# Fitting a nanobody to a toxin-antitoxin translational repressor

A surface that mixes hydrophobic side chains with carboxylates poses a chemical problem: a binder has to cover the greasy parts without stranding the charged ones away from water or a partner. The target here, a cytotoxic translational repressor of a toxin-antitoxin stability system from Verrucomicrobiota, presented such a site, formed by a helix and nearby strands and loops.

Target sequence: MYQVTFSKQAMAELNKLGKIAQLEIIDAFGSLTSEQLEGGLKEIGRIHREGKTYYRLRTGEYRIYFELLEDSQTLHAHYILHHRTIADFVFRFKLPFKEETMFEQEDNFWKYLESLKK

Starting nanobody (VHH) sequence: QVQLQESGGGLVQAGGSLRLSCTTSGRTPGSRIGSWFRQAPGEEREFVGAISWSGGITYYADSVKGRFTISRDNAKNTFYLQMNSLKTEDTAVYYCAARVSTLNDVFNPTIYWGQGTQVTVSS

The predicted pose of the binder on its target:
């Protein structure tokens, strides 16, 4: 069982939801196991960037980008994104219908996410 | 399939305390939220509060904040409603409910209900 923490952006997205929906996401996120993070679950992808491993969870209309902080047994969510945000990125950058794994390696994707904080 | 069994209801004087228990059974591999509702005669069922199983995070209706506390014991598959400073308007049938979802879509849970337990608060 992991502790869960959220960035400012992730918390802002959670706060747009009703409280029960917030609990659903928090519970699903905190109940992930090390086997699920390492395994082939289609809902979870791994992203290797700049010497670190990040994860993406797909659940319903949302994508949660997070990392495992081993020292504290904590899952830290950097971004919670509605699928419309992903679709907007694909449209703006005129990408073919590529898998998430492909554009998640691009600095443009992460730069785009950072720009949404403004 | 998830089955729920409530216990701990009864008669209590205003200002008193009572603890309700909700024991769950069956396999629930997905996310789960435990919750309490209540229904007074002639009224619609109202939300009381909820708890997440994995994080123990709680949320309460304004009418019970500061007086009611929800807790869990994962080892016993049980969650509790501790009711303090009870008022006559807290008189109702109290229902527990479990929300079970899969990781694929945590926003479309199946909701399982208990049978209800009567709480009567006398003045």
């Amino acid at each position: 069982m992991y502790q869960v923490t959220f960035s400012k952006q992730a918390m802002a997205e959670l706060n747009k939801l009703g409280k029960i929906a917030q609990l659903e996401i928090i519970d699903a996120f905190g109940s992930l196991t090390s086997e699920q993070l390492e395994g082939g679950l289609k809902e979870i992808g791994r992203i290797h960037r700049e010497g670190k491993t990040y994860y993406r969870l797909r659940t319903g209309e949302y994508r949660i980008y997070f990392e495992l902080l081993e020292d504290s047994q904590t899952l830290h969510a950097h971004y919670i994104l509605h699928h419309r945000t992903i679709a907007d990125f694909v449209f703006r950058f005129k990408l073919p219908f590529k898998e998430e794994t492909m554009f998640e390696q691009e600095d443009n994707f992460w730069k785009y996410l950072e720009s949404l904080k403004k | 399939q998830v089955q729920l069994q409530e216990s701990g209801g009864g008669l209590v004087q205003a200002g008193g305390s009572l603890r309700l228990s909700c024991t769950t059974s069956g396999r629930t591999p997905g996310s789960r939220i435990g919750s309490w509702f209540r229904q007074a005669p002639g009224e619609e069922r109202e939300f009381v509060g909820a708890i997440s199983w994995s994080g123990g995070i709680t949320y309460y209706a304004d009418s019970v904040k500061g007086r009611f506390t929800i807790s869990r014991d994962n080892a016993k598959n049980t969650f509790y409603l501790q009711m303090n400073s009870l008022k006559t308007e807290d008189t109702a049938v109290y229902y527990c409910a479990a929300r079970v979802s899969t990781l694929n879509d945590v926003f479309n849970p199946t909701i399982y209900w208990g049978q209800g337990t009567q709480v009567t608060v006398s003045s």

All structures and all effects of substitutions were predicted by computer, and none was measured. Residues are numbered sequentially along each chain, without an antibody numbering scheme.

In the starting model, the binder's CDR1 and CDR2 loops lay against the target helix around L23, E24 and D27, while CDR3 reached from that helix to target T59 and G60. Substitutions always refer to the binder. Each mutant was made from, and compared with, the best design so far, called the parent.

1. F107K replaced a CDR3 phenylalanine that rested against target L17, A21, I25 and Y62. If this substitution was made, the prediction ran, the binder would bind far worse. No reliable pose emerged, plausibly because lysine brought a charge into a hydrophobic patch and gave up the ring that covered it. The parent was kept.

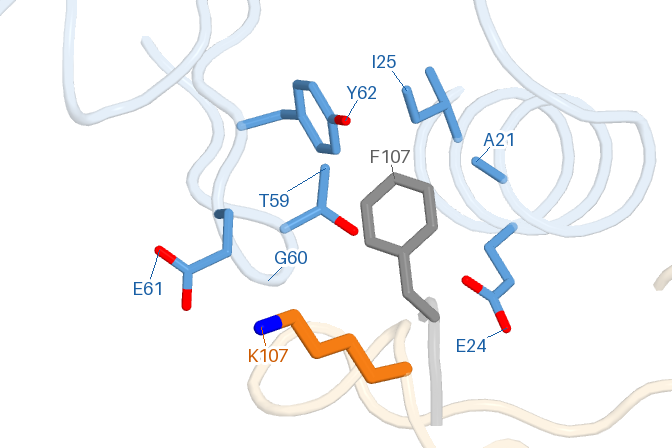
F107K near target A21, I25 and Y62, with the old side chain gray, the new one orange and target residues blue. Each close-up shows one of several predicted models, with close polar atoms joined by dashes; only those that persist from model to model count as bonds in the text.

2. I57F put a ring in place of a CDR2 isoleucine that touched target L23 and I26. The computed verdict was essentially unchanged binding, so the parent stayed. The phenylalanine kept I26 but lost L23, while binder N104 picked up target E43. The larger side chain apparently traded contacts for no net benefit.

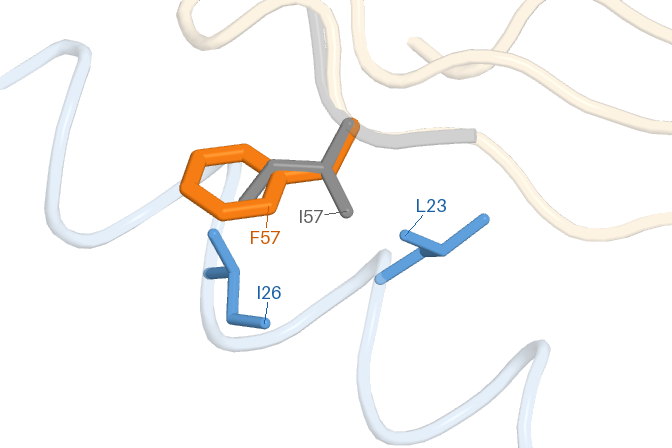
I57F beside target L23 and I26.

3. D105Y changed a CDR3 aspartate that lay against target G60. With this substitution, predicted binding came out far weaker than for the parent. The mutant could not be placed with confidence and was set aside. A bulky ring may have been hard to accommodate where CDR3 ran close to the target backbone.

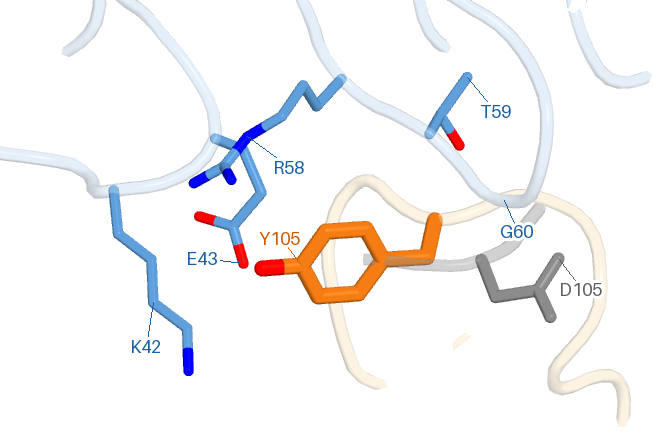
D105Y laid onto the parent's pose, near target R58, T59 and G60.

4. S31K lengthened a CDR1 serine that only grazed target D27. Modelled binding, given this substitution, dropped sharply, and the parent was retained. Lysine near an acidic helix might seem attractive, but no dependable complex resulted, and the serine's faint contact did not explain so large a loss.

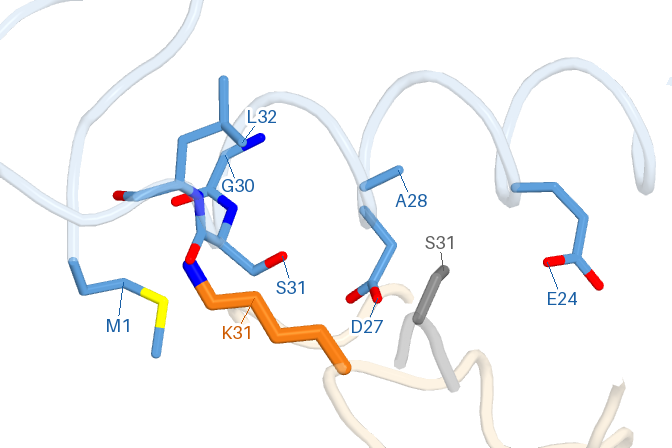
S31K laid onto the parent's pose, near target E24, D27 and A28.

5. R32K, I57L, L103Q and V106N came together. Binder R32 brushed target D27, and binder I57 touched target L23 and I26. In CDR3, L103 met target L32, E43 and L57, V106 met target E24, I25 and A28, and both made backbone hydrogen bonds to target T59. Once all four were in the sequence, expected affinity was far lower, with no credible pose. Making two hydrophobic CDR3 residues polar was a likely cause, though neither change was isolated.

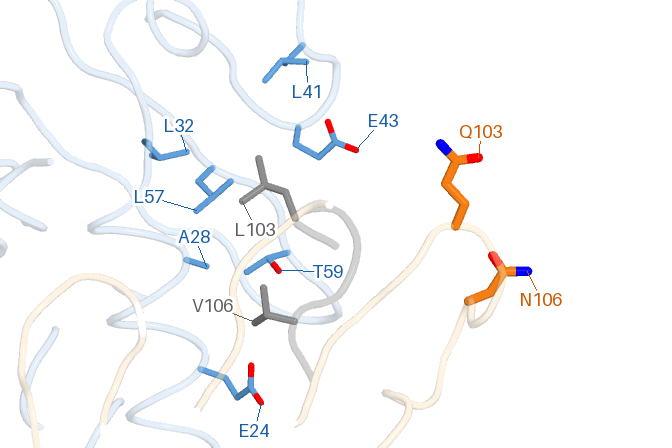
L103Q and V106N laid onto the parent's pose, near target A28, L57 and T59.

6. A50I, S54N, R99K and D105E were combined. In CDR2, A50 skimmed target I20 and L23, and S54 hydrogen-bonded to target D27. In CDR3, R99 touched target I20 and formed a salt bridge with E24, while D105 adjoined target G60. If these were made, the binder was predicted to bind far worse, so none was kept. The pose was uncertain and no single culprit could be named, but preserving every charge had not been enough.

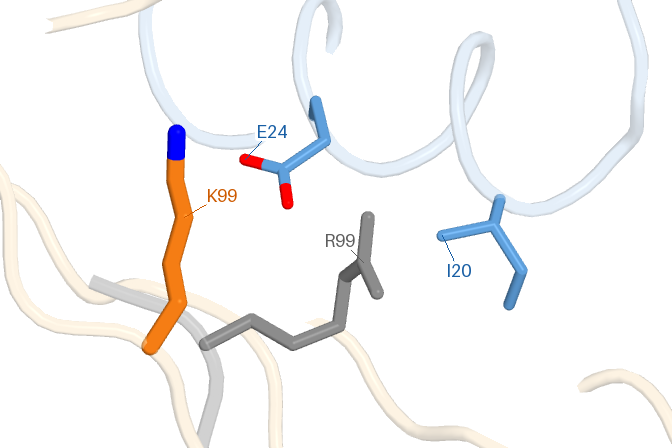
R99K laid onto the parent's pose, beside target I20 and E24.

7. V106H altered only the valine nestled against target E24, I25 and A28. The predicted verdict was greatly reduced binding, and valine stayed. There was no trustworthy pose to inspect, but a flat, polar imidazole probably suited this face of the helix less well than an aliphatic group.

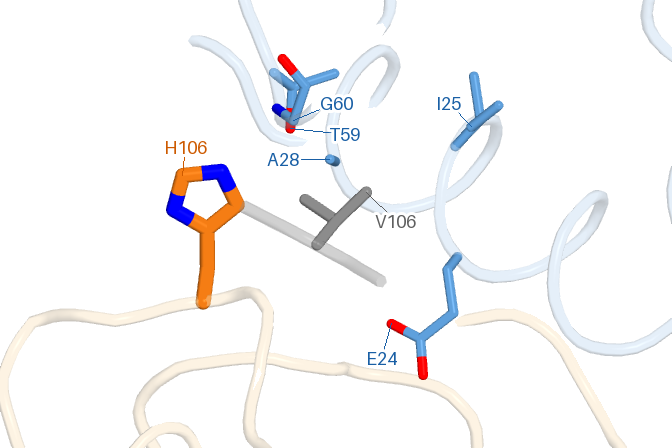
V106H laid onto the parent's pose, near target E24, I25 and A28.

8. R32F, I33V, T102S and N104S spanned CDR1 and CDR3. Binder R32 scarcely reached target D27, I33 leaned on target L23 and E24, T102 had no steady partner, and N104 shared a backbone hydrogen bond with target G60. With this set, computed binding came out far weaker than for the parent, which was kept. No settled pose appeared, and the result could not show whether each substitution was harmful alone.

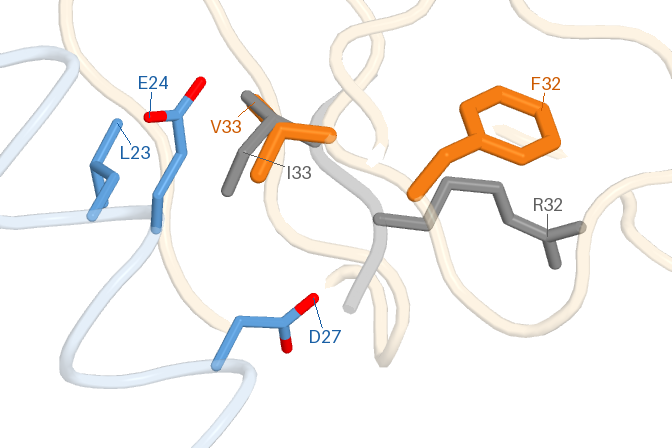
I33V and R32F near target L23, E24 and D27.

9. S31R, A50F, Y59W and F107H altered all three CDRs. Binder S31 and A50 made only glancing contacts with the helix, Y59 lay on target K19, and F107 covered the patch around target I25 and Y62. Predicted binding, given these substitutions, fell steeply, leaving no reliable pose. A more polar ring at position 107 could have contributed, in line with F107K, as could crowding from the other three.

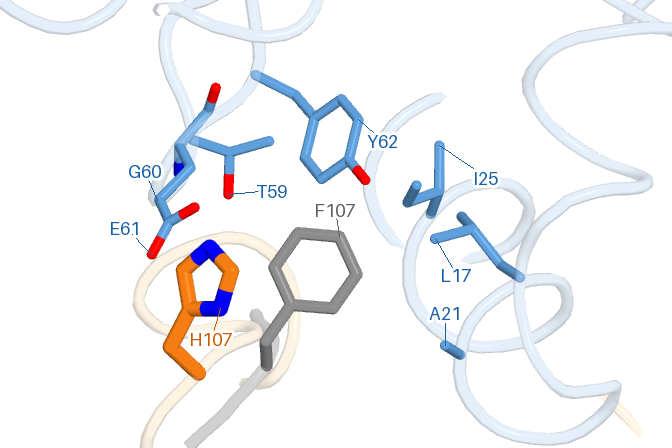
F107H laid onto the parent's pose, near target L17, I25 and Y62.

10. R32F alone replaced the CDR1 arginine that brushed target D27. Once it was in the sequence, predicted affinity was higher, and this mutant became the parent. F32 made a backbone hydrogen bond to D27. Binder S31, L103 and F107 gained contacts with target E24, L41 and L14, respectively, while binder F47 lost target I20 and L103 lost target L32. Since the new bond used the backbone, the ring probably helped indirectly, by changing how CDR1 sat.

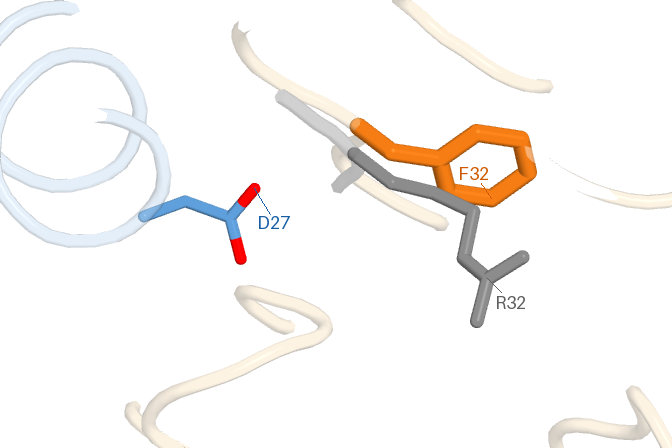
R32F beside target D27.

11. G30S, F32S, A50L and D105E were made on the new parent. Binder G30 lightly touched target D27, A28 and S31, and A50 skimmed target I20 and L23. F32 and D105 made backbone hydrogen bonds to target D27 and T59, respectively. If these were made, the binder was expected to bind far worse, and the parent stood. With no convincing pose, loss of the new ring and crowding at position 50 were only two of the possible explanations.

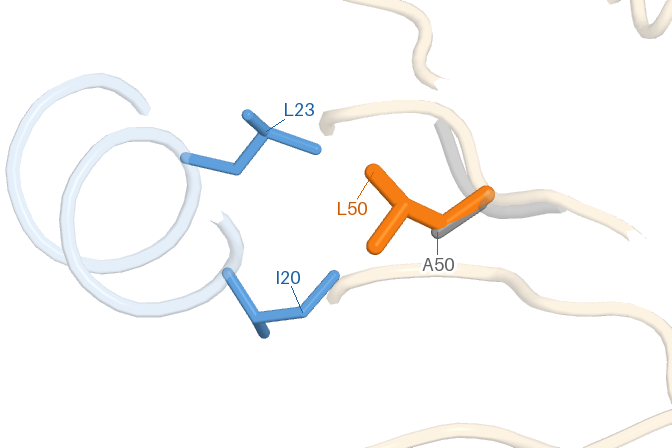
A50L laid onto the parent's pose, beside target I20 and L23.

12. N104S shortened the CDR3 residue whose backbone paired with that of target G60. The modelled verdict was improved binding, and N104S joined R32F in the parent. Serine kept the backbone bond and touched target E43, although binder S54 lost its hydrogen bonds to target D27. A smaller side chain may have let the loop fit more easily. Both retained substitutions had been in mutant 8, whose loss therefore pointed to I33V, T102S or the combination.

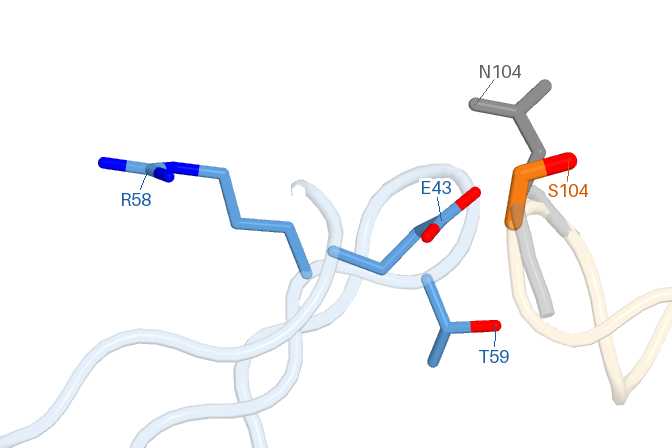
N104S near target E43, R58 and T59.

13. V106D put a carboxylate where valine met target E24, I25 and A28. With it, predicted binding came out far weaker than for the parent, and no dependable pose was found. Aspartate would probably have been costly to bury and repelled by E24. Like histidine, it argued for keeping this position nonpolar.

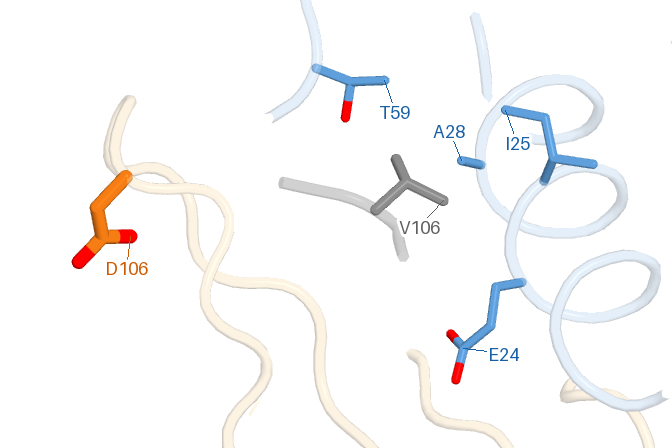
V106D laid onto the parent's pose, near target E24, I25 and A28.

14. S52N, I57W, R99M and F107Y came as a group. Binder S52 grazed target L23 and D27, I57 touched target L23 and I26, and R99 paired with target E24. F107 now sat among target L14, L17, A21, I25, Y62 and I64. Computed binding, given the group, dropped greatly, and all four were discarded. The pose was unresolved. A buried tyrosine hydroxyl or the loss of arginine's charge might have mattered, but the effects were inseparable.

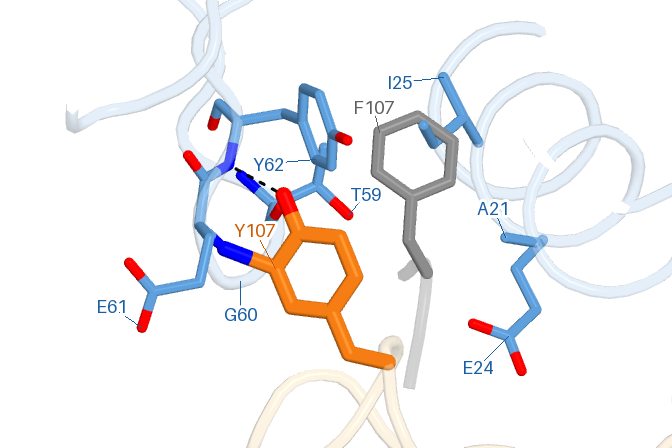
F107Y near target A21, I25 and Y62.

15. F107V exchanged the ring in that same hydrophobic pocket for a small branched side chain. Once it was in the sequence, expected affinity was much lower, with no credible pose, and phenylalanine stayed. Taken with F107K, this suggested that the pocket needed size and shape as well as hydrophobicity.

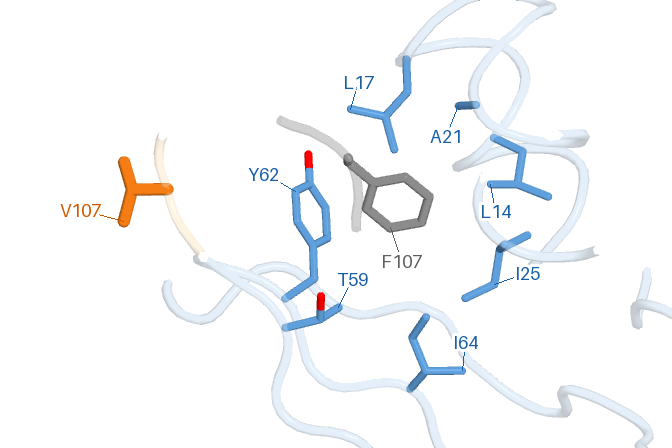
F107V laid onto the parent's pose, among target L14, L17, I25, Y62 and I64.

16. S54A, Y59F, L103A and D105L were tried together. Binder S54 touched target M1, Y59 touched target K19, and L103 lay against target L41, E43 and L57. Both L103 and D105 bonded through their backbones to target T59. If these were made, the binder was predicted to bind far worse, so the parent remained. No firm pose emerged. Trimming L103 may have left a gap against the strands, though the other changes could have shared the blame.

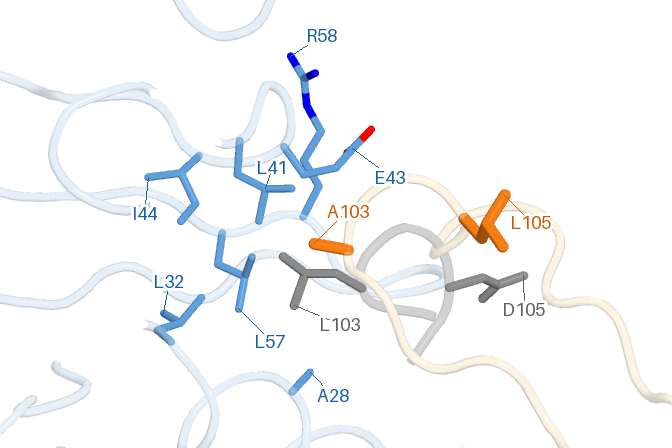
L103A and D105L near target L41, E43 and L57.

17. R99L replaced the arginine that lay on target I20 and formed a salt bridge with target E24. The predicted verdict was greatly reduced binding, without a reliable pose, and arginine was kept. Leucine could in principle still pack against I20, so the loss suggested a need for arginine's reach or charge near the acidic helix.

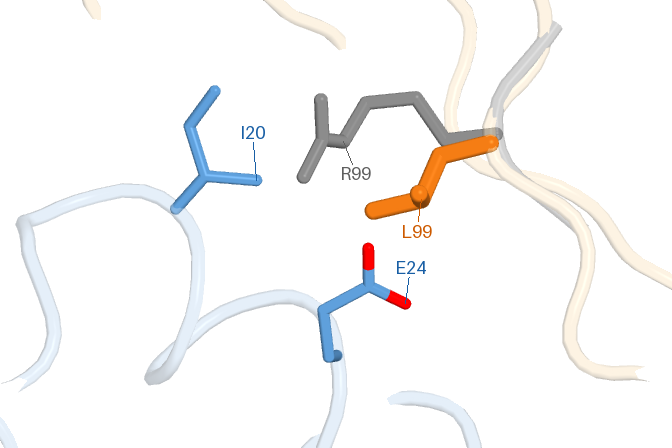
R99L laid onto the parent's pose, beside target I20 and E24.

18. W53G, S104G, V106L and P109A changed CDR2 and CDR3. Binder W53 and S104 made backbone hydrogen bonds to target D27 and G60, respectively, V106 met target E24, I25 and A28, and P109 rested on target E24. With these four, predicted binding came out stronger than for the parent, and all were carried forward. Both glycines preserved the backbone bonds, though G104 lost target E43. L106 kept target I25, A28 and the bond to T59 but left E24, which A109 only brushed. Less nonpolar crowding of that carboxylate, or freer backbones, may have helped, but no substitution could be credited alone.

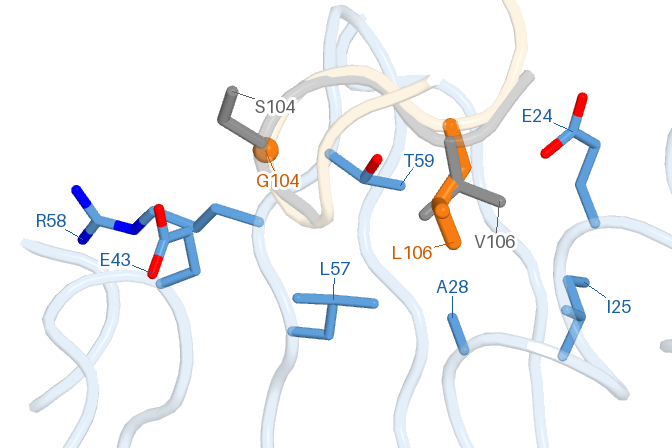
V106L and S104G near target I25, A28, E43 and T59.

Mutant 18 was the best design overall and was predicted to bind far better than the start. It carried R32F, W53G, N104G (by way of serine), V106L and P109A.

Final sequence: QVQLQESGGGLVQAGGSLRLSCTTSGRTPGSFIGSWFRQAPGEEREFVGAISGSGGITYYADSVKGRFTISRDNAKNTFYLQMNSLKTEDTAVYYCAARVSTLGDLFNATIYWGQGTQVTVSS

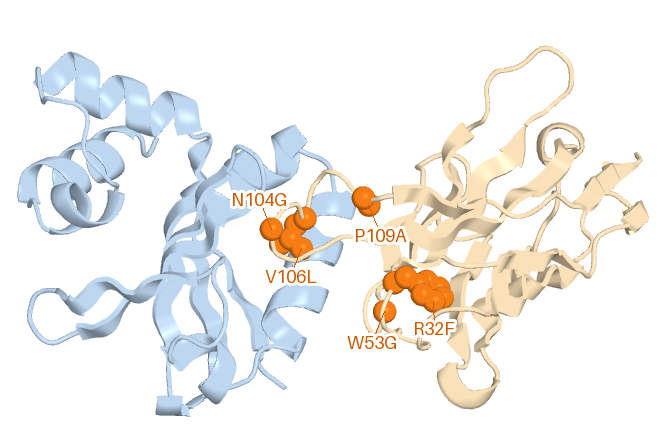
The final complex, with the target pale blue, the binder pale orange and side chains that differ from the start as orange spheres.

For this target, the predictions favored a hydrophobic CDR3 held by backbone hydrogen bonds. Binder F107 filled the pocket at target L17, A21, I25 and Y62, where neither lysine nor valine served. Position 106 suited an aliphatic side chain, valine or leucine, against target I25 and A28. Binder L103 covered target E43, I44 and L57, although it was never varied alone. The backbone of binder residues 103 to 106 bonded to target T59 and G60, with a small residue favored at 104.

Along the helix, the predictions favored phenylalanine over arginine at binder position 32 and tolerated isoleucine or phenylalanine at 57. Binder I33, F47, I57 and Y59 supplied packing, while position 53 bonded to target D27 without needing a side chain. Arginine was favored over leucine at 99, although in the final model it kept only its packing on target I20, and binder S101 hydrogen-bonded to target E24. The changes to avoid in the binder, by these predictions, were polar or charged residues at 106, a small or charged residue at 107, tyrosine at 105, leucine at 99 and lysine at 31.